The target is a T9SS C-terminal target domain-containing protein from Flavobacteriales, possibly just one domain of it.

Target sequence: MFCRVDLSIYPNPVFEFLHVSVSNDVIGESYQIVNQLGQVVLTGKIDNKNLILDLANIEKGIYILEVQTVKKELFKIL

Starting antibody Fv: VH: QVKLVQSGAEVKKPGASVKVSCKASGYAFTSLMLAWVRQAPGQGLEWIGEIRISKDKTNYAQKFQGRATMTADTSTSTVYMELSSLRSEDTAVYYCARVIKSRLNYDVWGQGTTVTVSS VL: DIQMTQSPSSLSASVGDRVTITCQASQDIKDLLNWYQQKPGKAPKLLIYYGDSLQSGVPSRFSGSGSGTDYTFTISSLQPEDIATYYCQQHFSDRRTFGGGTKVEIK

Here is the predicted structure of the unmutated complex.
């Protein structure tokens, strides 16, 4: 079981802006986006229950959004 | 601090085109994303489109697809919005605005450019 | 394009009244909605983002709520300086759209 009910992303697939919805209990935590090689391509801090990630400069492919070590969402950039 | 300064008022006849400019200062121009919004006299706000300057990527409202063209000139730090085949209902104040990419809202607005389309 | 139906188009209320404005989207916009205030002769000013988050420096009498397709903007106690036209705007789509606006006047 994960606590992923507290993390959702859209759209998936995404072109430019990924919208992230989180529960209040992760506000103040960090996020990272990791590619298929395990490389971190974007990091930041969660300062609101809604977050918009600008992906315009990230290559197409499959990625994982990670919030803390236990909350992860898989998504595809077109 | 970003400041957006727009070109002056235009008077045009139906069927003509207008090209409104928006000069950005106080920030790295190529990092900007700008929107164009118009407001006809006594009417509401109408979104025209937006441009991401670094990618030369544009999106237009369906209503303006094929009539509106936004371009950027990095040498003058200026974005242009051209509207073709003008009609009387295109009479409006045209605003450019900076898009805050992390929130997708508009925090800095130009002063507006009045475009009047009349015979 | 996503259509935003804003109601009412105008209203009059007394100082101190609670004012409610609604926006209905033609599809689920996932709370990706801004509320702007525009005073005559001025550019719009952001009040609410993400449907319910108050912009810094905006008085707490302004609030937003709603989800899915139905969103509400509230002024808990109308003040004379709140005379303005209010607009919702969705940013779920790459083609942002505004509601038609609600003109708020004092009786």
């Amino acid at each position: 079981m994960f606590c992923r009910v507290d993390l959702s992303i859209y759209p998936n697939p995404v072109f430019e802006f990924l919208h992230v919805s989180v529960s209040n209990d992760v506000i103040g935590e960090s996020y990272q986006i990791v590619n298929q090689l395990g490389q971190v391509v974007l990091t930041g801090k969660i300062d609101n229950k809604n977050l918009i990630l600008d992906l315009a400069n990230i290559e197409k492919g499959i990625y994982i959004l990670e919030v803390q070590t236990v909350k992860k969402e898989l998504f595809k950039i077109l | 601090q970003v400041k957006l300064v727009q070109s002056g008022a235009e008077v045009k006849k139906p069927g003509a085109s207008v090209k409104v400019s928006c000069k950005a200062s106080g920030y790295a121009f190529t990092s900007l994303m700008l929107a164009w919004v118009r407001q006809a006299p006594g009417q509401g706000l109408e979104w025209i489109g937006e441009i991401r300057i670094s990618k030369d990527k544009t999106n237009y409202a369906q209503k303006f697809q094929g009539r509106a063209t936004m371009t950027a000139d990095t040498s003058t730090s200026t974005v242009y919005m051209e509207l073709s085949s003008l009609r009387s209902e295109d009479t409006a104040v045209y605003y450019c605005a900076r898009v805050i990419k992390s929130r997708l809202n508009y925090d800095v607005w130009g002063q507006g450019t009045t475009v009047t389309v009349s015979s | 394009d996503i259509q935003m139906t804003q109601s009412p188009s105008s209203l009059s209320a007394s100082v101190g009244d609670r004012v409610t404005i609604t926006c209905q989207a033609s599809q689920d916009i996932k709370d990706l909605l801004n509320w702007y205030q525009q005073k005559p002769g001025k550019a719009p000013k952001l009040l609410i983002y993400y449907g319910d988050s108050l912009q810094s420096g905006v008085p707490s009498r302004f609030s937003g709520s709603g989800s899915g397709t139905d969103y509400t903007f509230t002024i808990s106690s109308l003040q004379p300086e709140d005379i303005a036209t209010y607009y919702c705007q969705q940013h779920f789509s790459d083609r942002r759209t505004f509601g038609g606006g609600t003109k708020v006047e004092i009786k």

The site spans strands carrying Y10, F17, H19, N50, I52 and D54, and loops carrying E16, N48, K49 and A56. Binder residues are prefixed H: (heavy) or L: (light), target residues are unprefixed, and numbering is sequential along each chain. Structures and mutation effects alike are computed, not measured.

Initially, the heavy chain meets E16, F17, I52, D54 and A56, while the light chain covers Y10, H19, N48, K49, N50 and I52. Each variant is built on the running best and compared with it.

## Variant 1

H:K57R/L:D52Y leaves predicted affinity about the same. In CDR-H2, arginine keeps lysine's salt bridge to E16 and packs against F15 instead. In CDR-L2, tyrosine trades a salt bridge to K49 for packing against it. The starting design remains the running best.

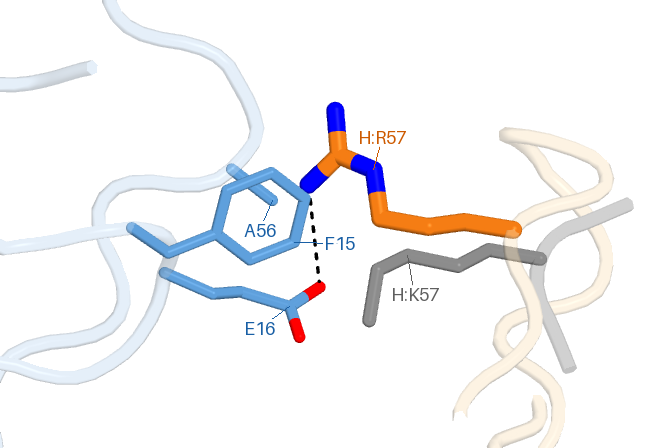
H:K57R near F15, E16 and A56, with the old side chain gray, the new one orange and target residues blue. Only one of the repeated predictions is pictured each time, with dashes for its possible hydrogen bonds; the discussion ignores those that don't recur across predictions.

## Variant 2

L:K30R makes no appreciable difference to predicted affinity. Both long, positive side chains lie against Y10 at this CDR-L1 position, and arginine adds nothing new here. The mutation is not kept.

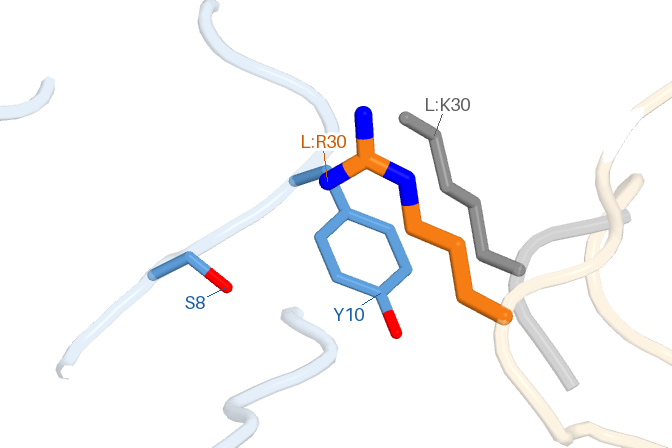
L:K30R beside S8 and Y10.

## Variant 3

With H:R52Y/H:K101V, predicted affinity is far lower. H:R52 in CDR-H2 had bridged E16 and D54, and H:K101 in CDR-H3 had rested on F17. The variant cannot be placed reliably, so its contacts are unknown. Losing the charge between two acids is a plausible cause, and the pair is dropped.

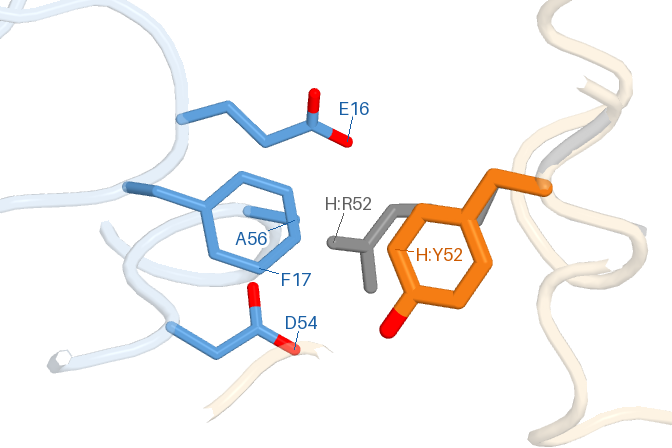
H:R52Y laid onto the earlier design's pose, with E16, F17, D54 and A56.

## Variant 4

H:R103K/L:K30E/L:Y50F/L:H91A gives higher predicted affinity. L:F50 keeps tyrosine's packing on N48, N50 and I52 without the hydroxyl. L:E30 only grazes Y10, H19 and N50, L:A91 gives up faint contacts with H19 and I52, and H:K103 brushes I52 as arginine did. L:L32 now reaches I52, and this nonpolar contact may help, but no mutation can be credited alone. All four enter the running best.

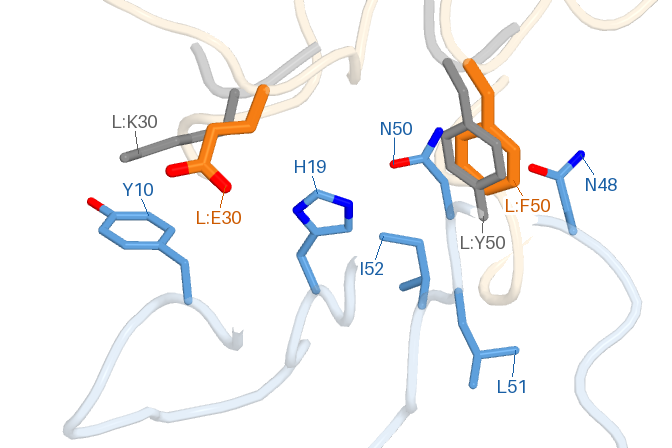
L:Y50F and L:K30E among Y10, H19, N48, N50, L51 and I52.

## Variant 5

L:D31E/L:S53F lowers predicted affinity sharply. The longer acid at L:31 loses the salt bridge to K49, and phenylalanine in CDR-L2 replaces a hydrogen bond to N48 with packing. L:L32 also leaves I52. This polar edge may suit short side chains, and neither mutation is retained.

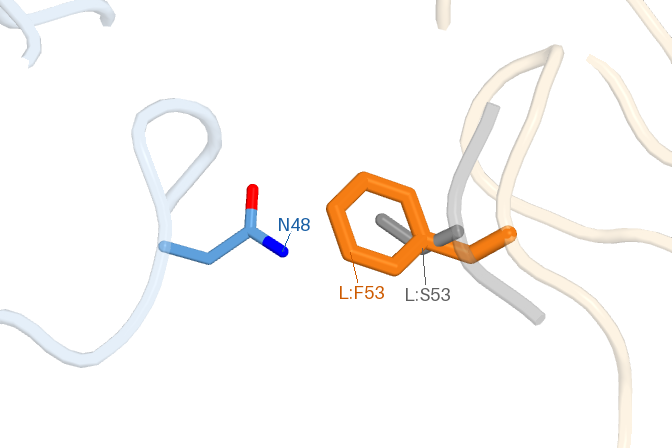
L:S53F beside N48.

## Variant 6

Predicted affinity is far lower for H:R52G/H:K57S. Glycine makes no lasting contact and serine hardly reaches E16, so both positions lose their salt bridges. H:K55 also loses its hydrogen bond to N57. The acidic patch appears to need long, positive partners, and the pair is discarded.

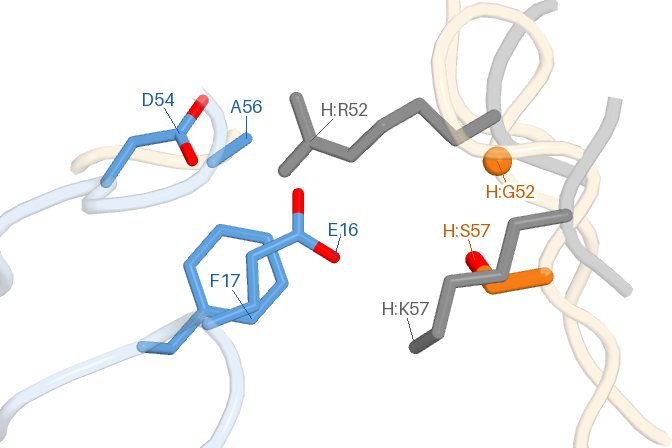
H:R52G and H:K57S with E16, F17, D54 and A56.

## Variant 7

L:E30R raises predicted affinity. Where glutamate only skimmed the surface, arginine packs on Y10 and H19 and hydrogen-bonds to H19. Its flat, donor-rich tip suits these rings. Arginine made no such bond in variant 2, which suggests that the other mutations from variant 4 help it settle. This becomes the running best.

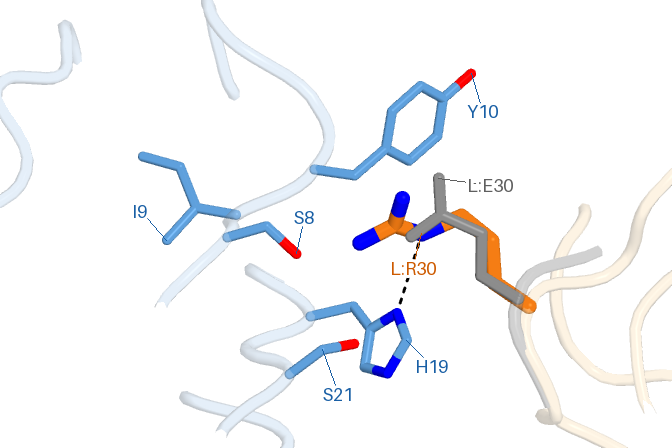
L:E30R with S8, I9, Y10, H19 and S21.

## Variant 8

Predicted affinity is essentially unchanged by L:F50L/L:F92V. L:L50 holds N48 and N50 but not I52, while L:V92 in CDR-L3 still packs on Y10. L:D31 gains a hydrogen bond to N50, and H:K55 stops packing on A56. Neither ring seems essential, but the pair is not carried forward.

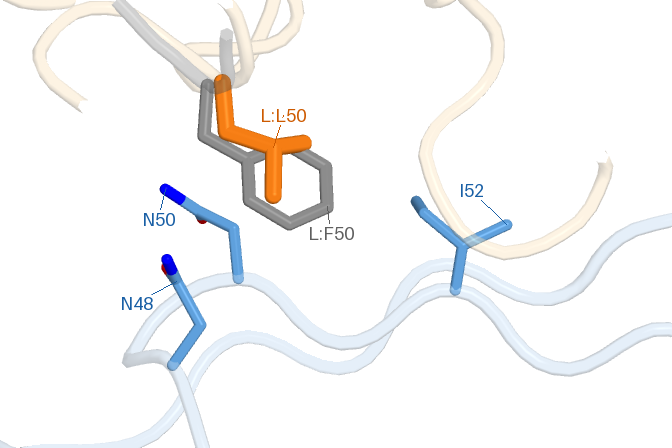
L:F50L near N48, N50 and I52.

## Variant 9

L:L32H has lower predicted affinity. Histidine keeps leucine's packing on H19 and I52, adds N50 and hydrogen-bonds to H19, while L:D31 gains a salt bridge to K49. However, L:R30 loses its hold on Y10 and H19, which probably outweighs those gains. Leucine stays.

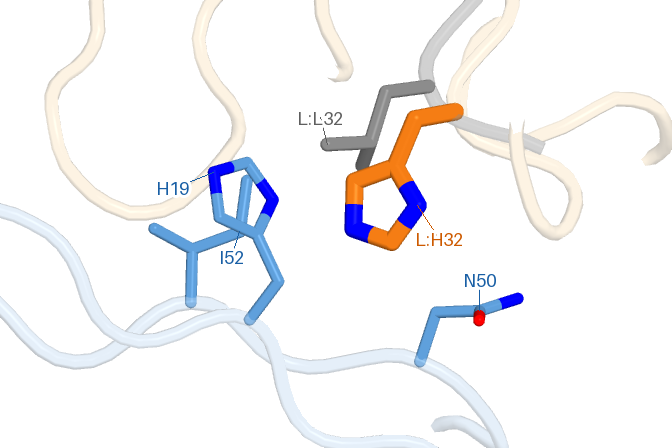
L:L32H with H19, N50 and I52.

## Variant 10

For H:I100N/L:F92L, predicted affinity is higher. Position H:100 in CDR-H3 has no persistent target contact before or after, and L:L92 packs on Y10 as phenylalanine did. These contacts do not explain the gain. Both mutations join the running best, in which L:R30 hydrogen-bonds to S8, H19 and S21.

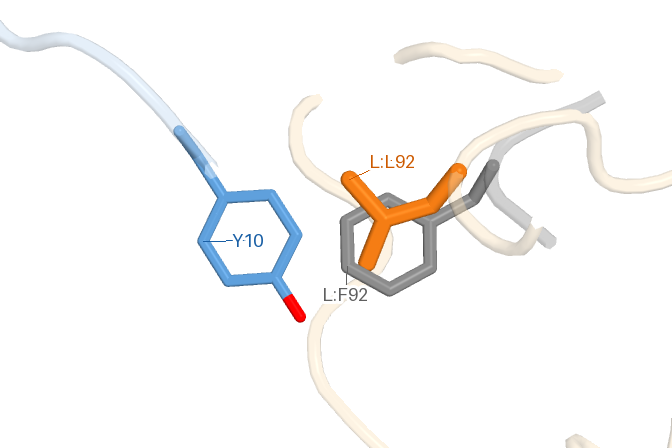
L:F92L against Y10.

## Variant 11

L:R30N reduces predicted affinity. The new residue packs on Y10 and bonds to it through its own backbone, but the hydrogen bonds to S8, H19 and S21 disappear. H:L104 gains packing on H19, and H:K55 loses its bond to N57. Asparagine seems too short to span these strands, so arginine remains.

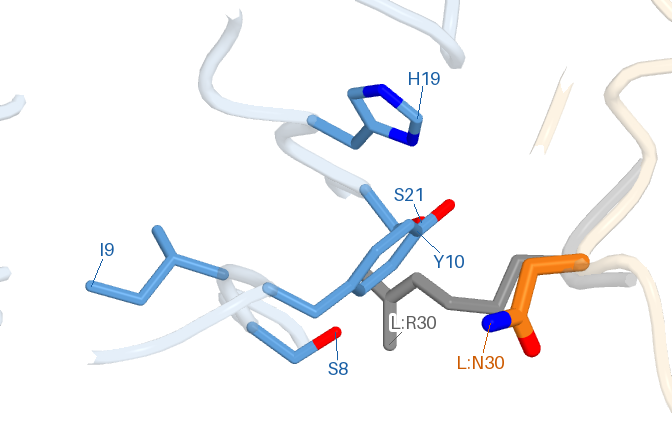
L:R30N with S8, I9, Y10, H19 and S21.

## Variant 12

L:L32P brings a large drop in predicted affinity. Proline touches H19 but not I52, and L:R30 loses its packing and hydrogen bond with H19, although L:D31 now packs on N50. The short, rigid ring may reshape CDR-L1. It is not kept.

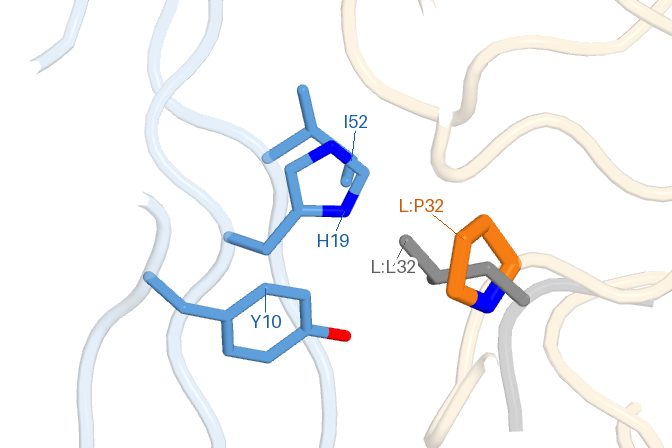
L:L32P near Y10, H19 and I52.

## Variant 13

Predicted affinity falls steeply with L:L32Y/L:F50Y. L:Y32 keeps H19 and I52, adds N50 and hydrogen-bonds to the backbone of V20 and L51, while L:L92 reaches H19. Yet L:Y50 loses I52, and L:R30 again lets go of H19. The bulkier residues may crowd their neighbours, and both are set aside.

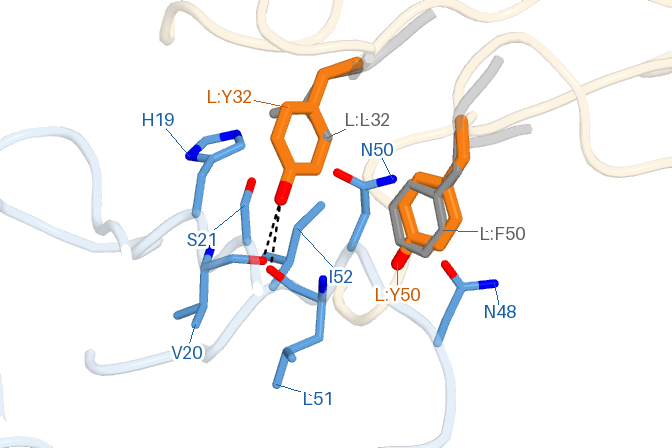
L:L32Y and L:F50Y among H19, V20, S21, N48, N50, L51 and I52.

## Variant 14

H:K57M/H:K103M/L:D52E/L:S53G yields lower predicted affinity. H:M57 packs on F15 but cannot form lysine's salt bridge to E16, and L:G53 loses the hydrogen bond to N48. H:M103 still only brushes I52. L:E52 turns a faint contact with K49 into a salt bridge, apparently too little to compensate. The running best stands.

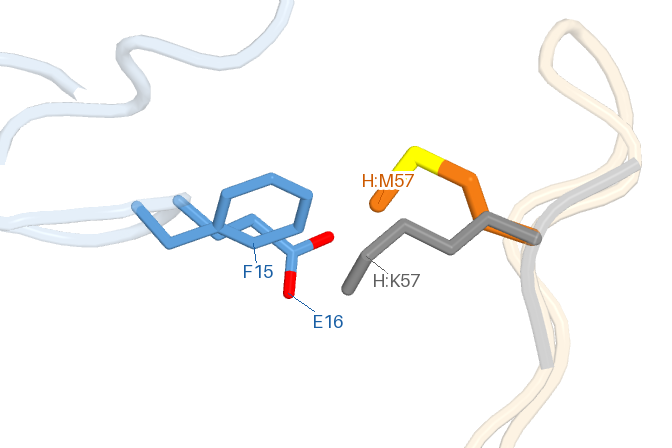
H:K57M beside F15 and E16.

## Variant 15

With H:L104M/L:R30K/L:D31N/L:D52F, predicted affinity is much lower. L:K30 keeps only the Y10 packing, and arginine's lost hydrogen bonds are a likely contributor. H:M104 covers F17 and I52 as leucine did, L:N31 loses a faint touch on K49, and L:F52 now packs there. Packing of H:R52 on A56 and L:L32 on I52 also goes. None is adopted.

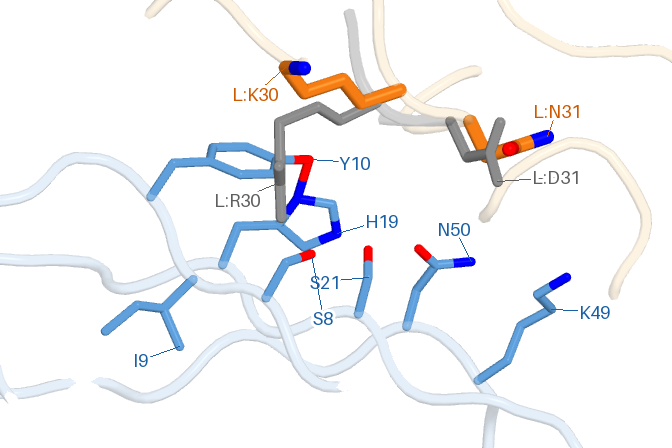
L:R30K and L:D31N with S8, I9, Y10, H19, S21, K49 and N50.

## Variant 16

L:L32M/L:D52G/L:S53M/L:L92F lowers predicted affinity. L:M32 preserves packing on H19 and I52, and L:F92 on Y10, but L:R30 loses its hydrogen bond to H19. L:G52 leaves K49, and L:M53 cannot replace serine's bond to N48. Either lost hydrogen bond could matter, and the set is dropped.

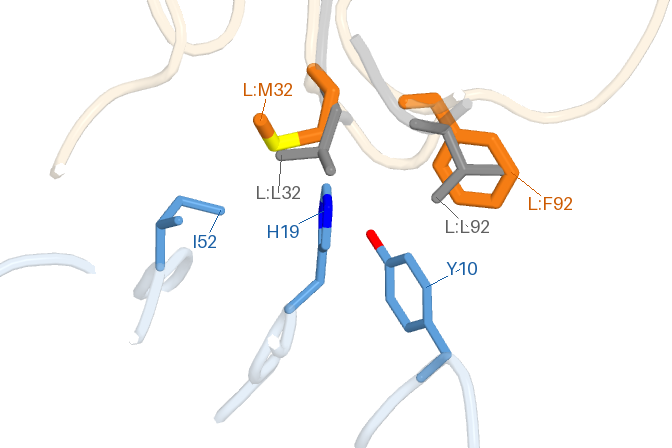
L:L32M and L:L92F near Y10, H19 and I52.

## Variant 17

Predicted affinity is far lower for H:R52M/H:K103R/L:F50I/L:S53H. The mutations replace the arginine bridging E16 and D54, a lysine grazing I52, the ring over N48, N50 and I52, and the serine bonded to N48. No dependable pose emerges, so new contacts are unknown. Losing H:R52 is the feature shared with variants 3 and 6. The running best is unchanged.

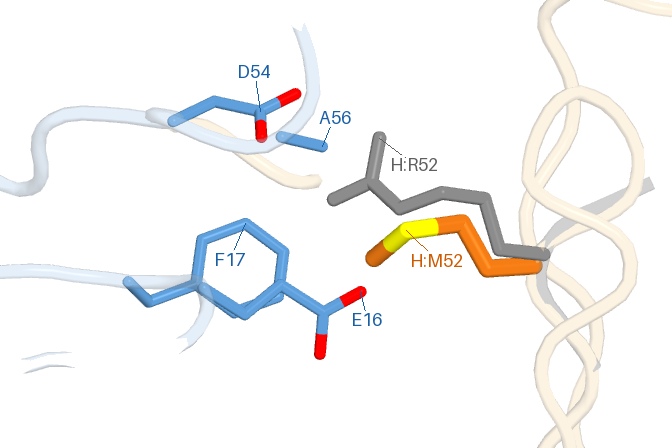
H:R52M laid onto the earlier design's pose, with E16, F17, D54 and A56.

## What the target wants

Variant 10 is the best overall, with a confidently modelled interface and far higher predicted affinity than the start. Its net mutations are H:I100N/H:R103K/L:K30R/L:Y50F/L:H91A/L:F92L.

Final sequence: VH: QVKLVQSGAEVKKPGASVKVSCKASGYAFTSLMLAWVRQAPGQGLEWIGEIRISKDKTNYAQKFQGRATMTADTSTSTVYMELSSLRSEDTAVYYCARVNKSKLNYDVWGQGTTVTVSS VL: DIQMTQSPSSLSASVGDRVTITCQASQDIRDLLNWYQQKPGKAPKLLIYFGDSLQSGVPSRFSGSGSGTDYTFTISSLQPEDIATYYCQQALSDRRTFGGGTKVEIK

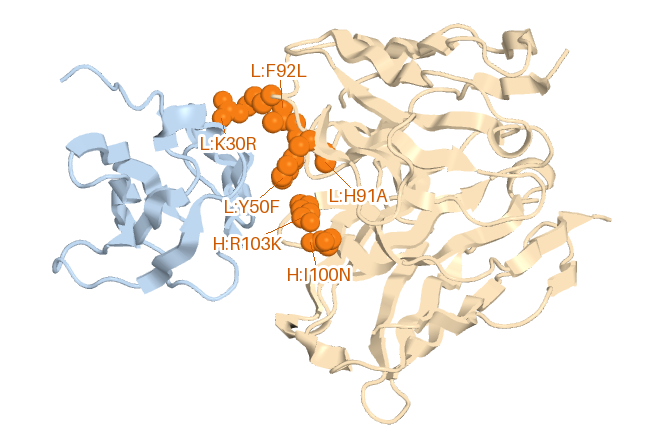
The final complex, with the target pale blue, the binder pale orange and side chains that differ from the start as orange spheres.

The predictions favor positive charge facing E16 and D54: arginine at H:52, and lysine or arginine at H:57. Every variant that removes either charge fares worse, though always alongside other mutations.

They favor arginine at L:30, lying on Y10 and bonding to S8, H19 and S21, with leucine at L:32 against H19 and I52. Every replacement of that leucine breaks the arginine's bond to H19, even when it adds contacts of its own.

Nonpolar side chains suit L:50, over N48, N50 and I52, and L:92, on Y10, with some latitude in size. Serine at L:53 supplies a small hydrogen-bonding partner for N48. H:M33, H:K101 and H:L104 cover F17, though none is tested alone.

The changes to avoid, by these predictions, are neutralizing H:52 or H:57, shortening L:30, putting a ring at L:32, and giving up the bond to N48.